# Tuning a minibinder against a bacterial DUF1569 protein

Target, a bacterial DUF1569 domain-containing protein: MPTIFDPAARAGLMTRVGALAPEAPRRWGRMDAPLMLAHLTEALRMATGDLPIAPRGGPLSWPPVRHAIIHWLPFPKGAPTAPELLSRAAVDFDVERRQLAGLLERVAAPAHTFGAHPAFGTLSREDWGVLIYRHMDNHLRQFSA

Starting binder, 74 residues: DDEEDLEELSRFLDELFEDPDSEEKQEEFARFLDERIARLRRRGSEDDSELIQVFELFRENREEFVKNLGYMPF

The binder's helix 1 lies along the target's Trp72–Pro80 stretch, helix 3 covers a largely hydrophobic surface from target Pro59 to Trp72, and the C-terminal tail reaches target His135 and His139. All structures and effects here come from computation, not measurement.

## Round 1

Q: Is Phe74Trp predicted to hold the target more firmly than the starting design does?

A: Yes, more firmly, and it is kept. This tail residue retains target Phe75 and Ala79 while trading Phe120 for Ile69 and Pro76. The larger ring probably covers more hydrophobic surface.

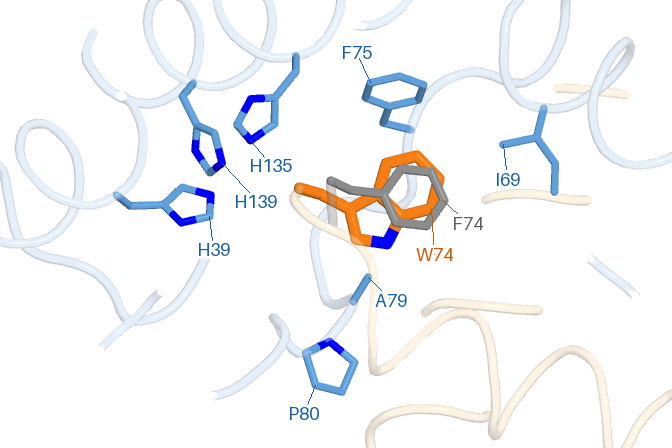
Phe74Trp near target Ile69, Phe75 and Ala79, with the old side chain gray, the new one orange and target residues blue. Only one of the repeated predictions is pictured each time, with dashes for its possible hydrogen bonds; the text goes by what most predictions agree on, which may be fewer bonds.

## Round 2

Q: How would you tag the prediction for Leu51Val against the best design so far: better, worse or tie?

A: Much worse. Leucine in helix 3 rests against target Trp72, which the shorter valine only grazes. Reach seems to matter here.

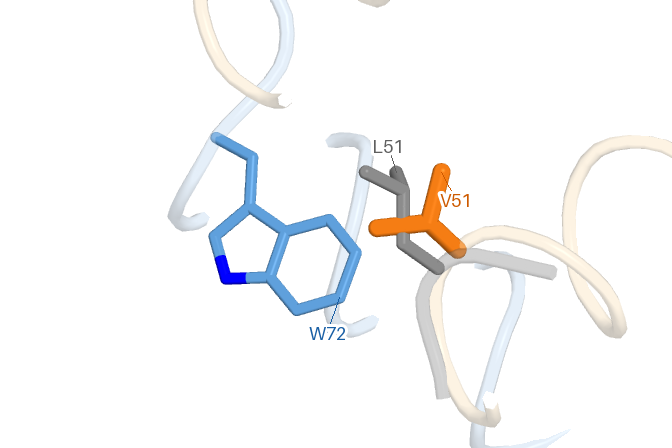
Leu51Val beside target Trp72.

## Round 3

Q: Would Asn68Leu be expected to outcompete the best design so far?

A: No, it would plausibly lose badly. On helix 3, leucine keeps asparagine's contact with target Leu60 and adds Pro59. The contacts leave the loss unexplained, though a polar amide may suit this spot.

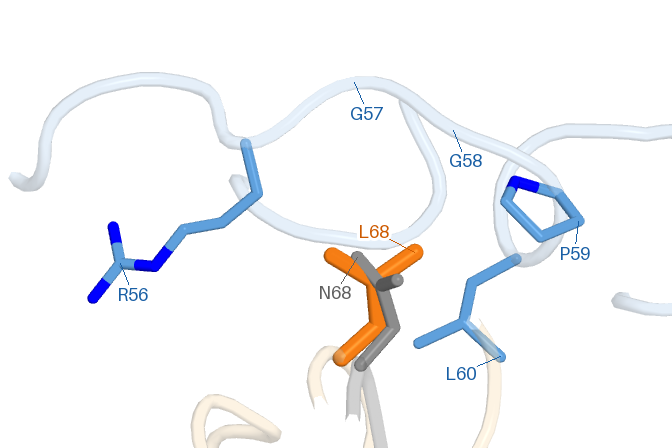
Asn68Leu near target Arg56, Pro59 and Leu60.

## Round 4

Q: Would Ser10Met be a step backward?

A: Yes, predicted binding worsens sharply. Methionine in helix 1 adds target Leu73 and Pro76 but forfeits serine's hydrogen bond to the target's Pro74 backbone. In this setting, the packing apparently cannot compensate.

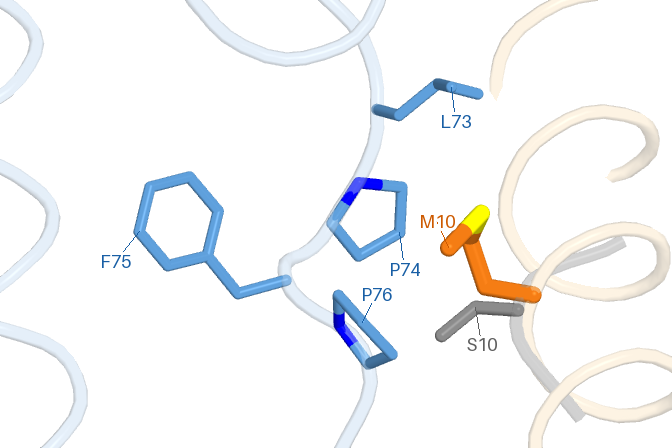
Ser10Met beside target Leu73, Pro74 and Pro76.

## Round 5

Q: Should Val54Ala bind better or worse than the best design so far?

A: Far worse, by prediction. Valine in helix 3 touches target Pro64 and Ala68, alanine only Pro64. Binder Ser10 also loses its hydrogen bond, so the cost may spread beyond the trimmed side chain.

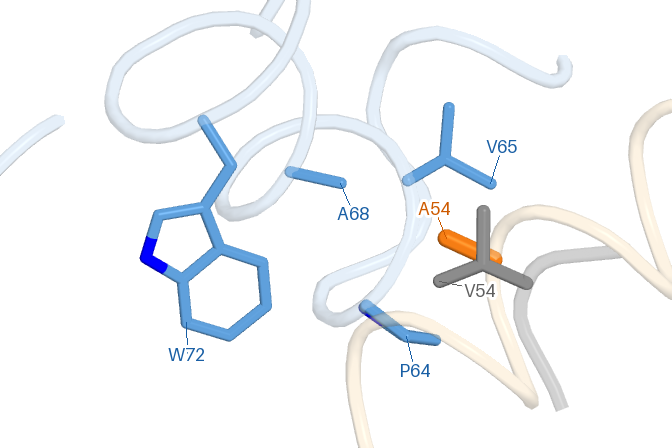
Val54Ala near target Pro64 and Ala68.

## Round 6

Q: Does Phe17Trp/Leu57Ile/Met72Ile give a firmer modelled grip?

A: No, a looser one. In helix 1, Trp17 keeps only target Pro80 from phenylalanine's broad footprint. In helix 3, Ile57 adds target Pro64, but Ile72 loses target Phe120 and a backbone hydrogen bond to Ala82. Either loss could be responsible.

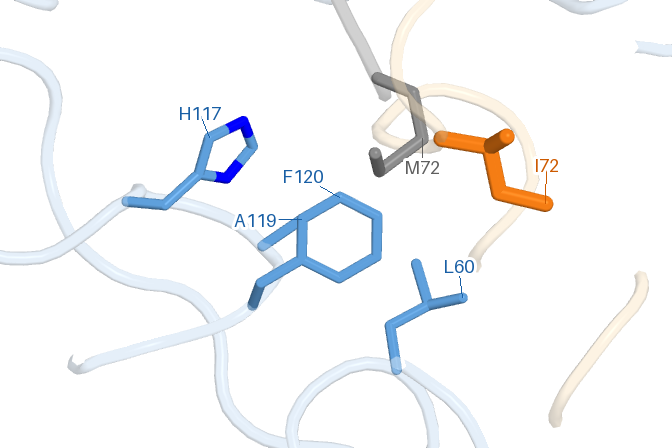
Met72Ile near target Leu60 and Phe120.

## Round 7

Q: Is the forecast for Glu46Pro/Gln53Ala/Phe65Ile better, worse or a tie?

A: Better, and these helix 3 mutations stay. Position 46 has no lasting target contact either way, Ala53 releases target Pro64, and Ile65 keeps Pro59 while dropping Leu60 and Val65. Binder Val54 and Met72 gain target Trp72 and Ala119, respectively. Smaller side chains may let the helix settle, but no mutation can be singled out.

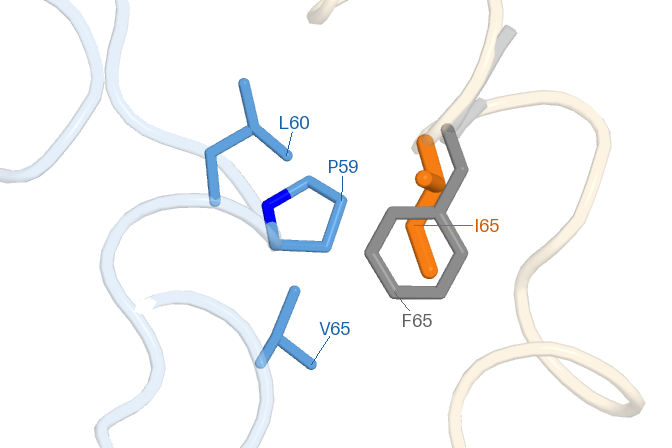
Phe65Ile near target Pro59, Leu60 and Val65.

## Round 8

Q: Would Leu6Met/Phe58Trp/Asn68Thr be expected to beat the best design so far?

A: No, it would plausibly trail far behind. Met6 loosens helix 1's contact with target Trp72, although Trp58 in helix 3 sits more snugly on target Val65 and Ile69. Thr68 keeps target Leu60, yet removes the amide, as in round 3. Blame cannot be apportioned.

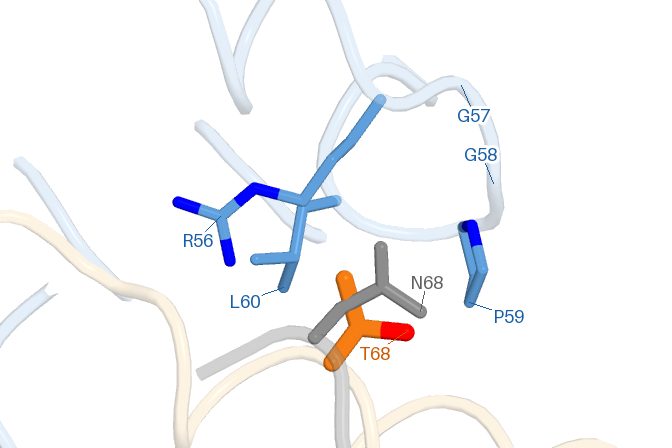
Asn68Thr near target Arg56 and Leu60.

## Round 9

Q: Would Asp14Glu/Glu50Leu/Leu69Met set the binder back?

A: No, it is a predicted step forward and is adopted. Glu14 in helix 1 keeps the hydrogen bond to the target's Lys77 backbone but loses the one to Gly78. In helix 3, Leu50 adds target Pro64 to Trp72, and Met69 adds target Ile69 to Leu60. Replacing a charge with leucine plausibly suits this nonpolar surface, though that mutation is never tested alone.

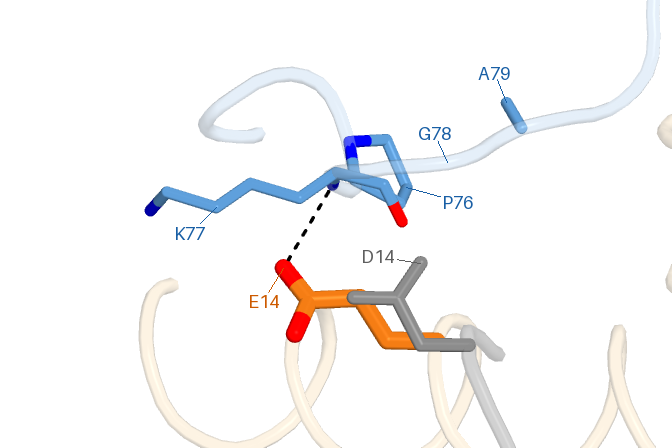
Asp14Glu beside target Pro76, Lys77 and Gly78.

## Round 10

Q: Should Leu6Phe/Glu7Gln/Leu51Met bind better or worse than the best design so far?

A: Neither; the prediction is about the same, so nothing is adopted. Phe6 adds target Leu73, and position 7 still only brushes target Pro74. Met51 retains target Trp72, consistent with a need for length there.

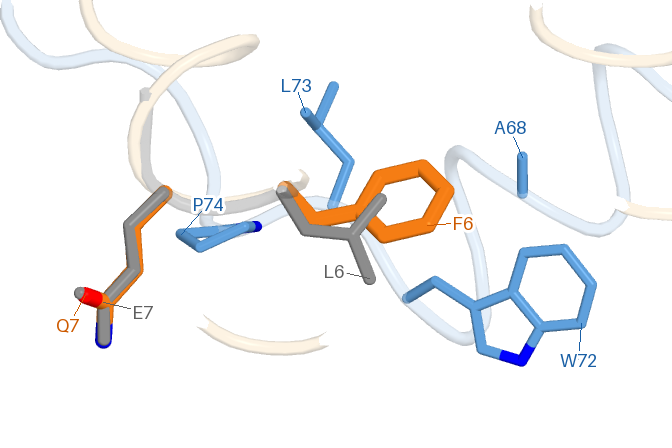
Leu6Phe/Glu7Gln near target Trp72, Leu73 and Pro74.

## Round 11

Q: Is Leu13Tyr/Gly70Tyr/Met72Gln predicted to hold the target more firmly?

A: No, about as firmly, and it is set aside. Tyr13 in helix 1 moves from target Pro76 to Leu73. In helix 3, Tyr70 settles on target Ala79 and Pro80, while Gln72 abandons target Leu60, Ala119 and Phe120 but adds hydrogen bonds to the Ala79 and Pro80 backbone. Gains and losses may cancel.

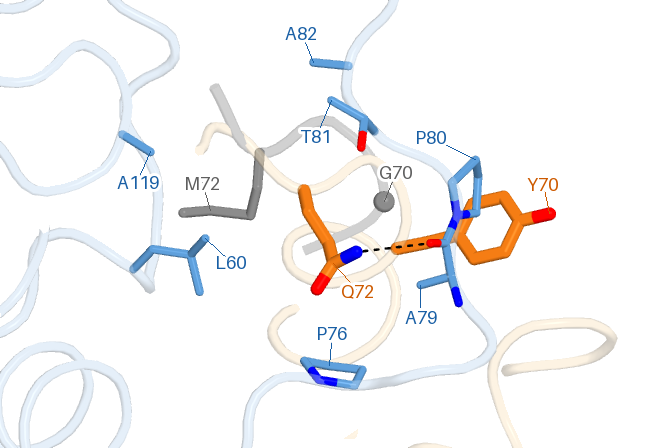
Gly70Tyr/Met72Gln near target Leu60, Ala79, Pro80 and Ala82.

## Round 12

Q: Which tag fits the prediction for Leu57Phe/Phe58Trp/Met69Phe: better, worse or tie?

A: Worse, by a wide margin. Phe57 trades target Pro64 for Pro59, Trp58 meets target Ile69, and Phe69 leaves target Leu60 and Ile69 for Pro76 and Ala79. Binder Val54 and Asn61 lose target Trp72 and Trp62, respectively, suggesting that the added bulk unseats helix 3.

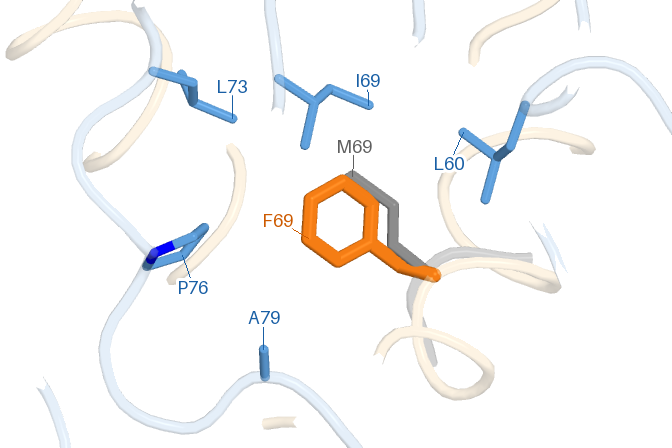
Met69Phe near target Leu60, Ile69, Pro76 and Ala79.

## Round 13

Q: Would Ser10Met/Val54Ala/Pro73Asp be expected to outcompete the best design so far?

A: Yes, plausibly it would, and all three are kept. The binder shifts its pose. In the tail, Pro73 lay against target Ile53 and His117–Ala119; Asp73 instead hydrogen-bonds to target His39, Thr81, His135 and His139, good partners for a carboxylate.

Met10 and Ala54 touch the same residues as in rounds 4 and 5, where each was costly alone. Asp73 is therefore the likeliest driver, but it is not isolated, and the new pose may change what its companions cost.

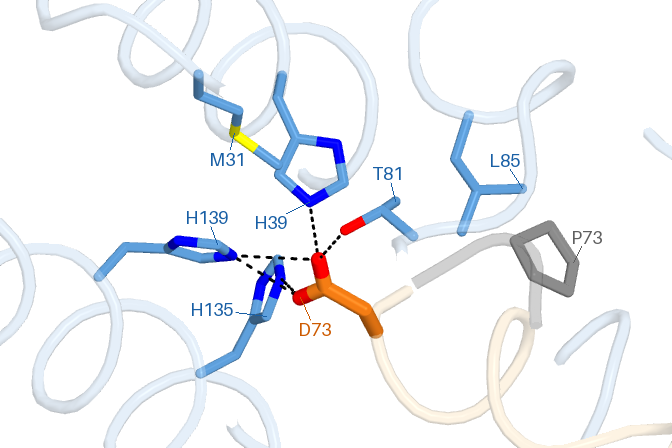
Pro73Asp near target His39, Thr81, His135 and His139, with the old binder laid onto the new pose.

## Round 14

Q: Would Phe17His/Leu50Pro/Phe58Leu be a step backward?

A: Yes, predicted binding falls steeply, and no reliable placement emerges. Beforehand, Phe17 touches target Ala79 and Pro80; Leu50, target Pro64, His67 and Trp72; and Phe58, target Val65 and Leu73. Proline might distort helix 3, but new contacts cannot be read.

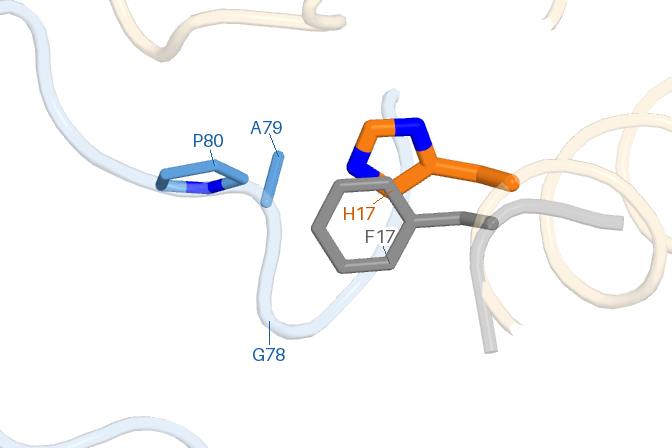
Phe17His near target Gly78, Ala79 and Pro80.

## Round 15

Q: Should Phe17Trp/Phe58Val/Glu64Tyr bind better or worse than the best design so far?

A: Far worse, by prediction, and the binder's position is again uncertain. Both phenylalanines are replaced once more, along with Glu64, which meets target Pro59 from helix 3. Their shapes may matter, but the cause remains unresolved.

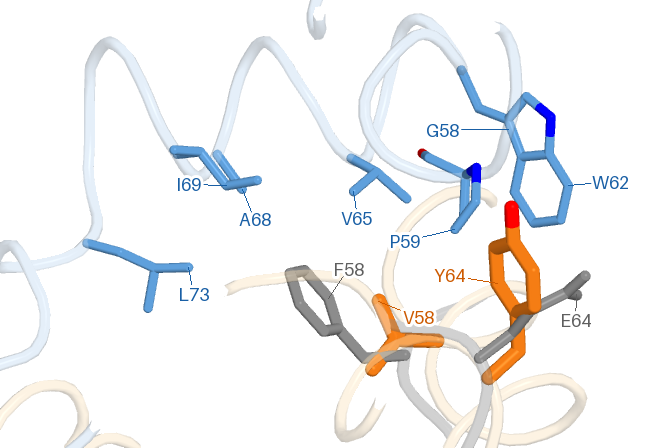
Phe58Val/Glu64Tyr near target Pro59, Val65 and Leu73, with the variant laid onto the earlier design's pose.

## Round 16

Q: Does Glu14Trp/Ile65Met/Met72Trp tighten the modelled grip?

A: No, it loosens it greatly. Trp14 cannot make glutamate's hydrogen bonds to the target's Lys77 and Gly78 backbone. Met65 adds target Trp62, and Trp72 on the binder trades target Pro76 for Leu73. The lost bonds, including binder Tyr71's to target Glu84, may outweigh the new packing.

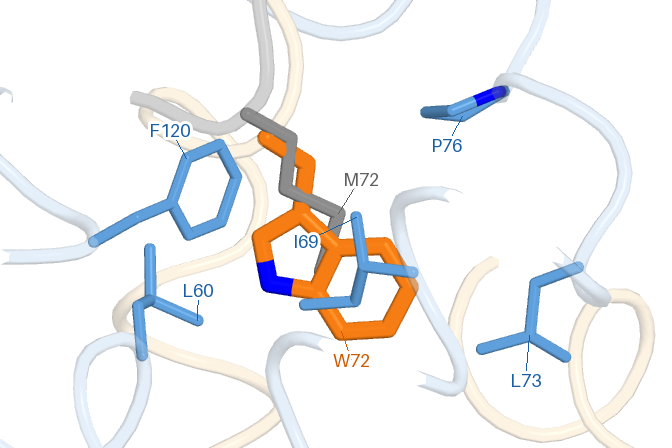
Met72Trp near target Leu60, Ile69, Leu73 and Pro76.

## Round 17

Q: Is Met72Phe forecast to be better, worse or a tie?

A: Worse. Phenylalanine keeps target Ile69 and Pro76 but swaps Leu60 for Phe75, and binder Glu14 loses its bond to target Gly78. With isoleucine and tryptophan also in losing designs, and glutamine in a tie, a flexible, unbranched chain may fit best.

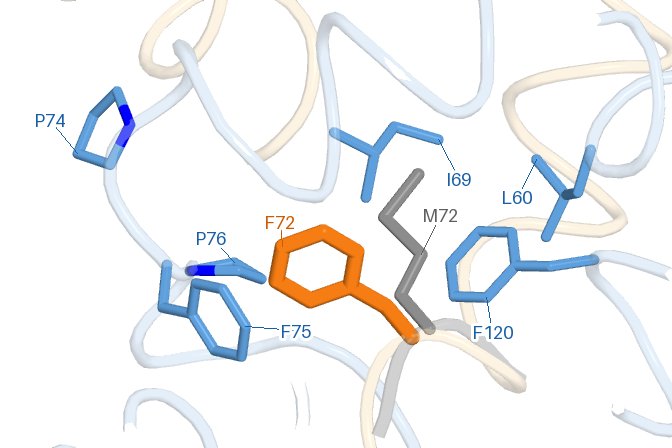
Met72Phe near target Leu60, Ile69, Phe75 and Pro76.

## What the target wants

The best design comes from round 13 and also carries the mutations of rounds 1, 7 and 9. It is predicted to bind far better than the start, with a confidently modelled interface.

Final sequence: DDEEDLEELMRFLEELFEDPDSEEKQEEFARFLDERIARLRRRGSPDDSLLIAAFELFRENREEIVKNMGYMDW

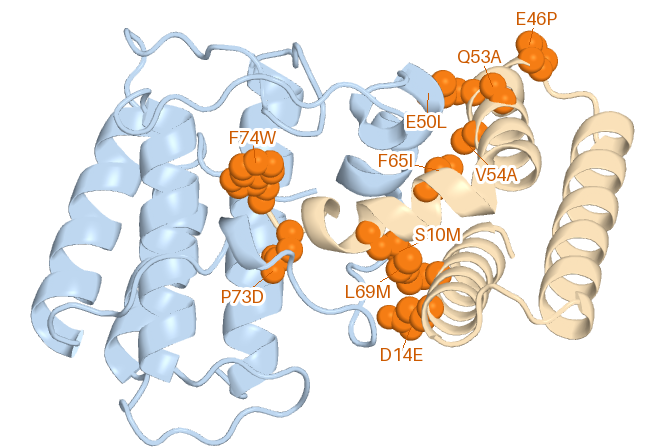
The final complex, with the target pale blue, the binder pale orange and side chains that differ from the start as orange spheres.

The predictions favor a hydrophobic face with a few polar anchors. Binder Leu6, Leu50 and Leu51 surround target Trp72, and position 51 seems to need length. Leu57, Phe58 and Ile65 cover the surface around target Val65, Phe17 meets target Ala79 and Pro80, and flexible Met69 and Met72 reach target Pro76. Trp74 wins in the original pose and ends up against target Met46, Ile53 and Leu85.

The favored anchors are binder Asp73 among the target's histidines, an acidic residue at 14 for the target's Lys77–Gly78 backbone, and Asn68 and Tyr71, both hydrogen-bonded to target Arg56.

The predictions argue against valine at 51, leucine at 68 and aromatic rings at 72. Replacing Phe17 or Phe58 also looks risky, though both are changed only in combinations. Met10 and Ala54 are disfavored individually and succeed only together with Asp73 in the shifted pose.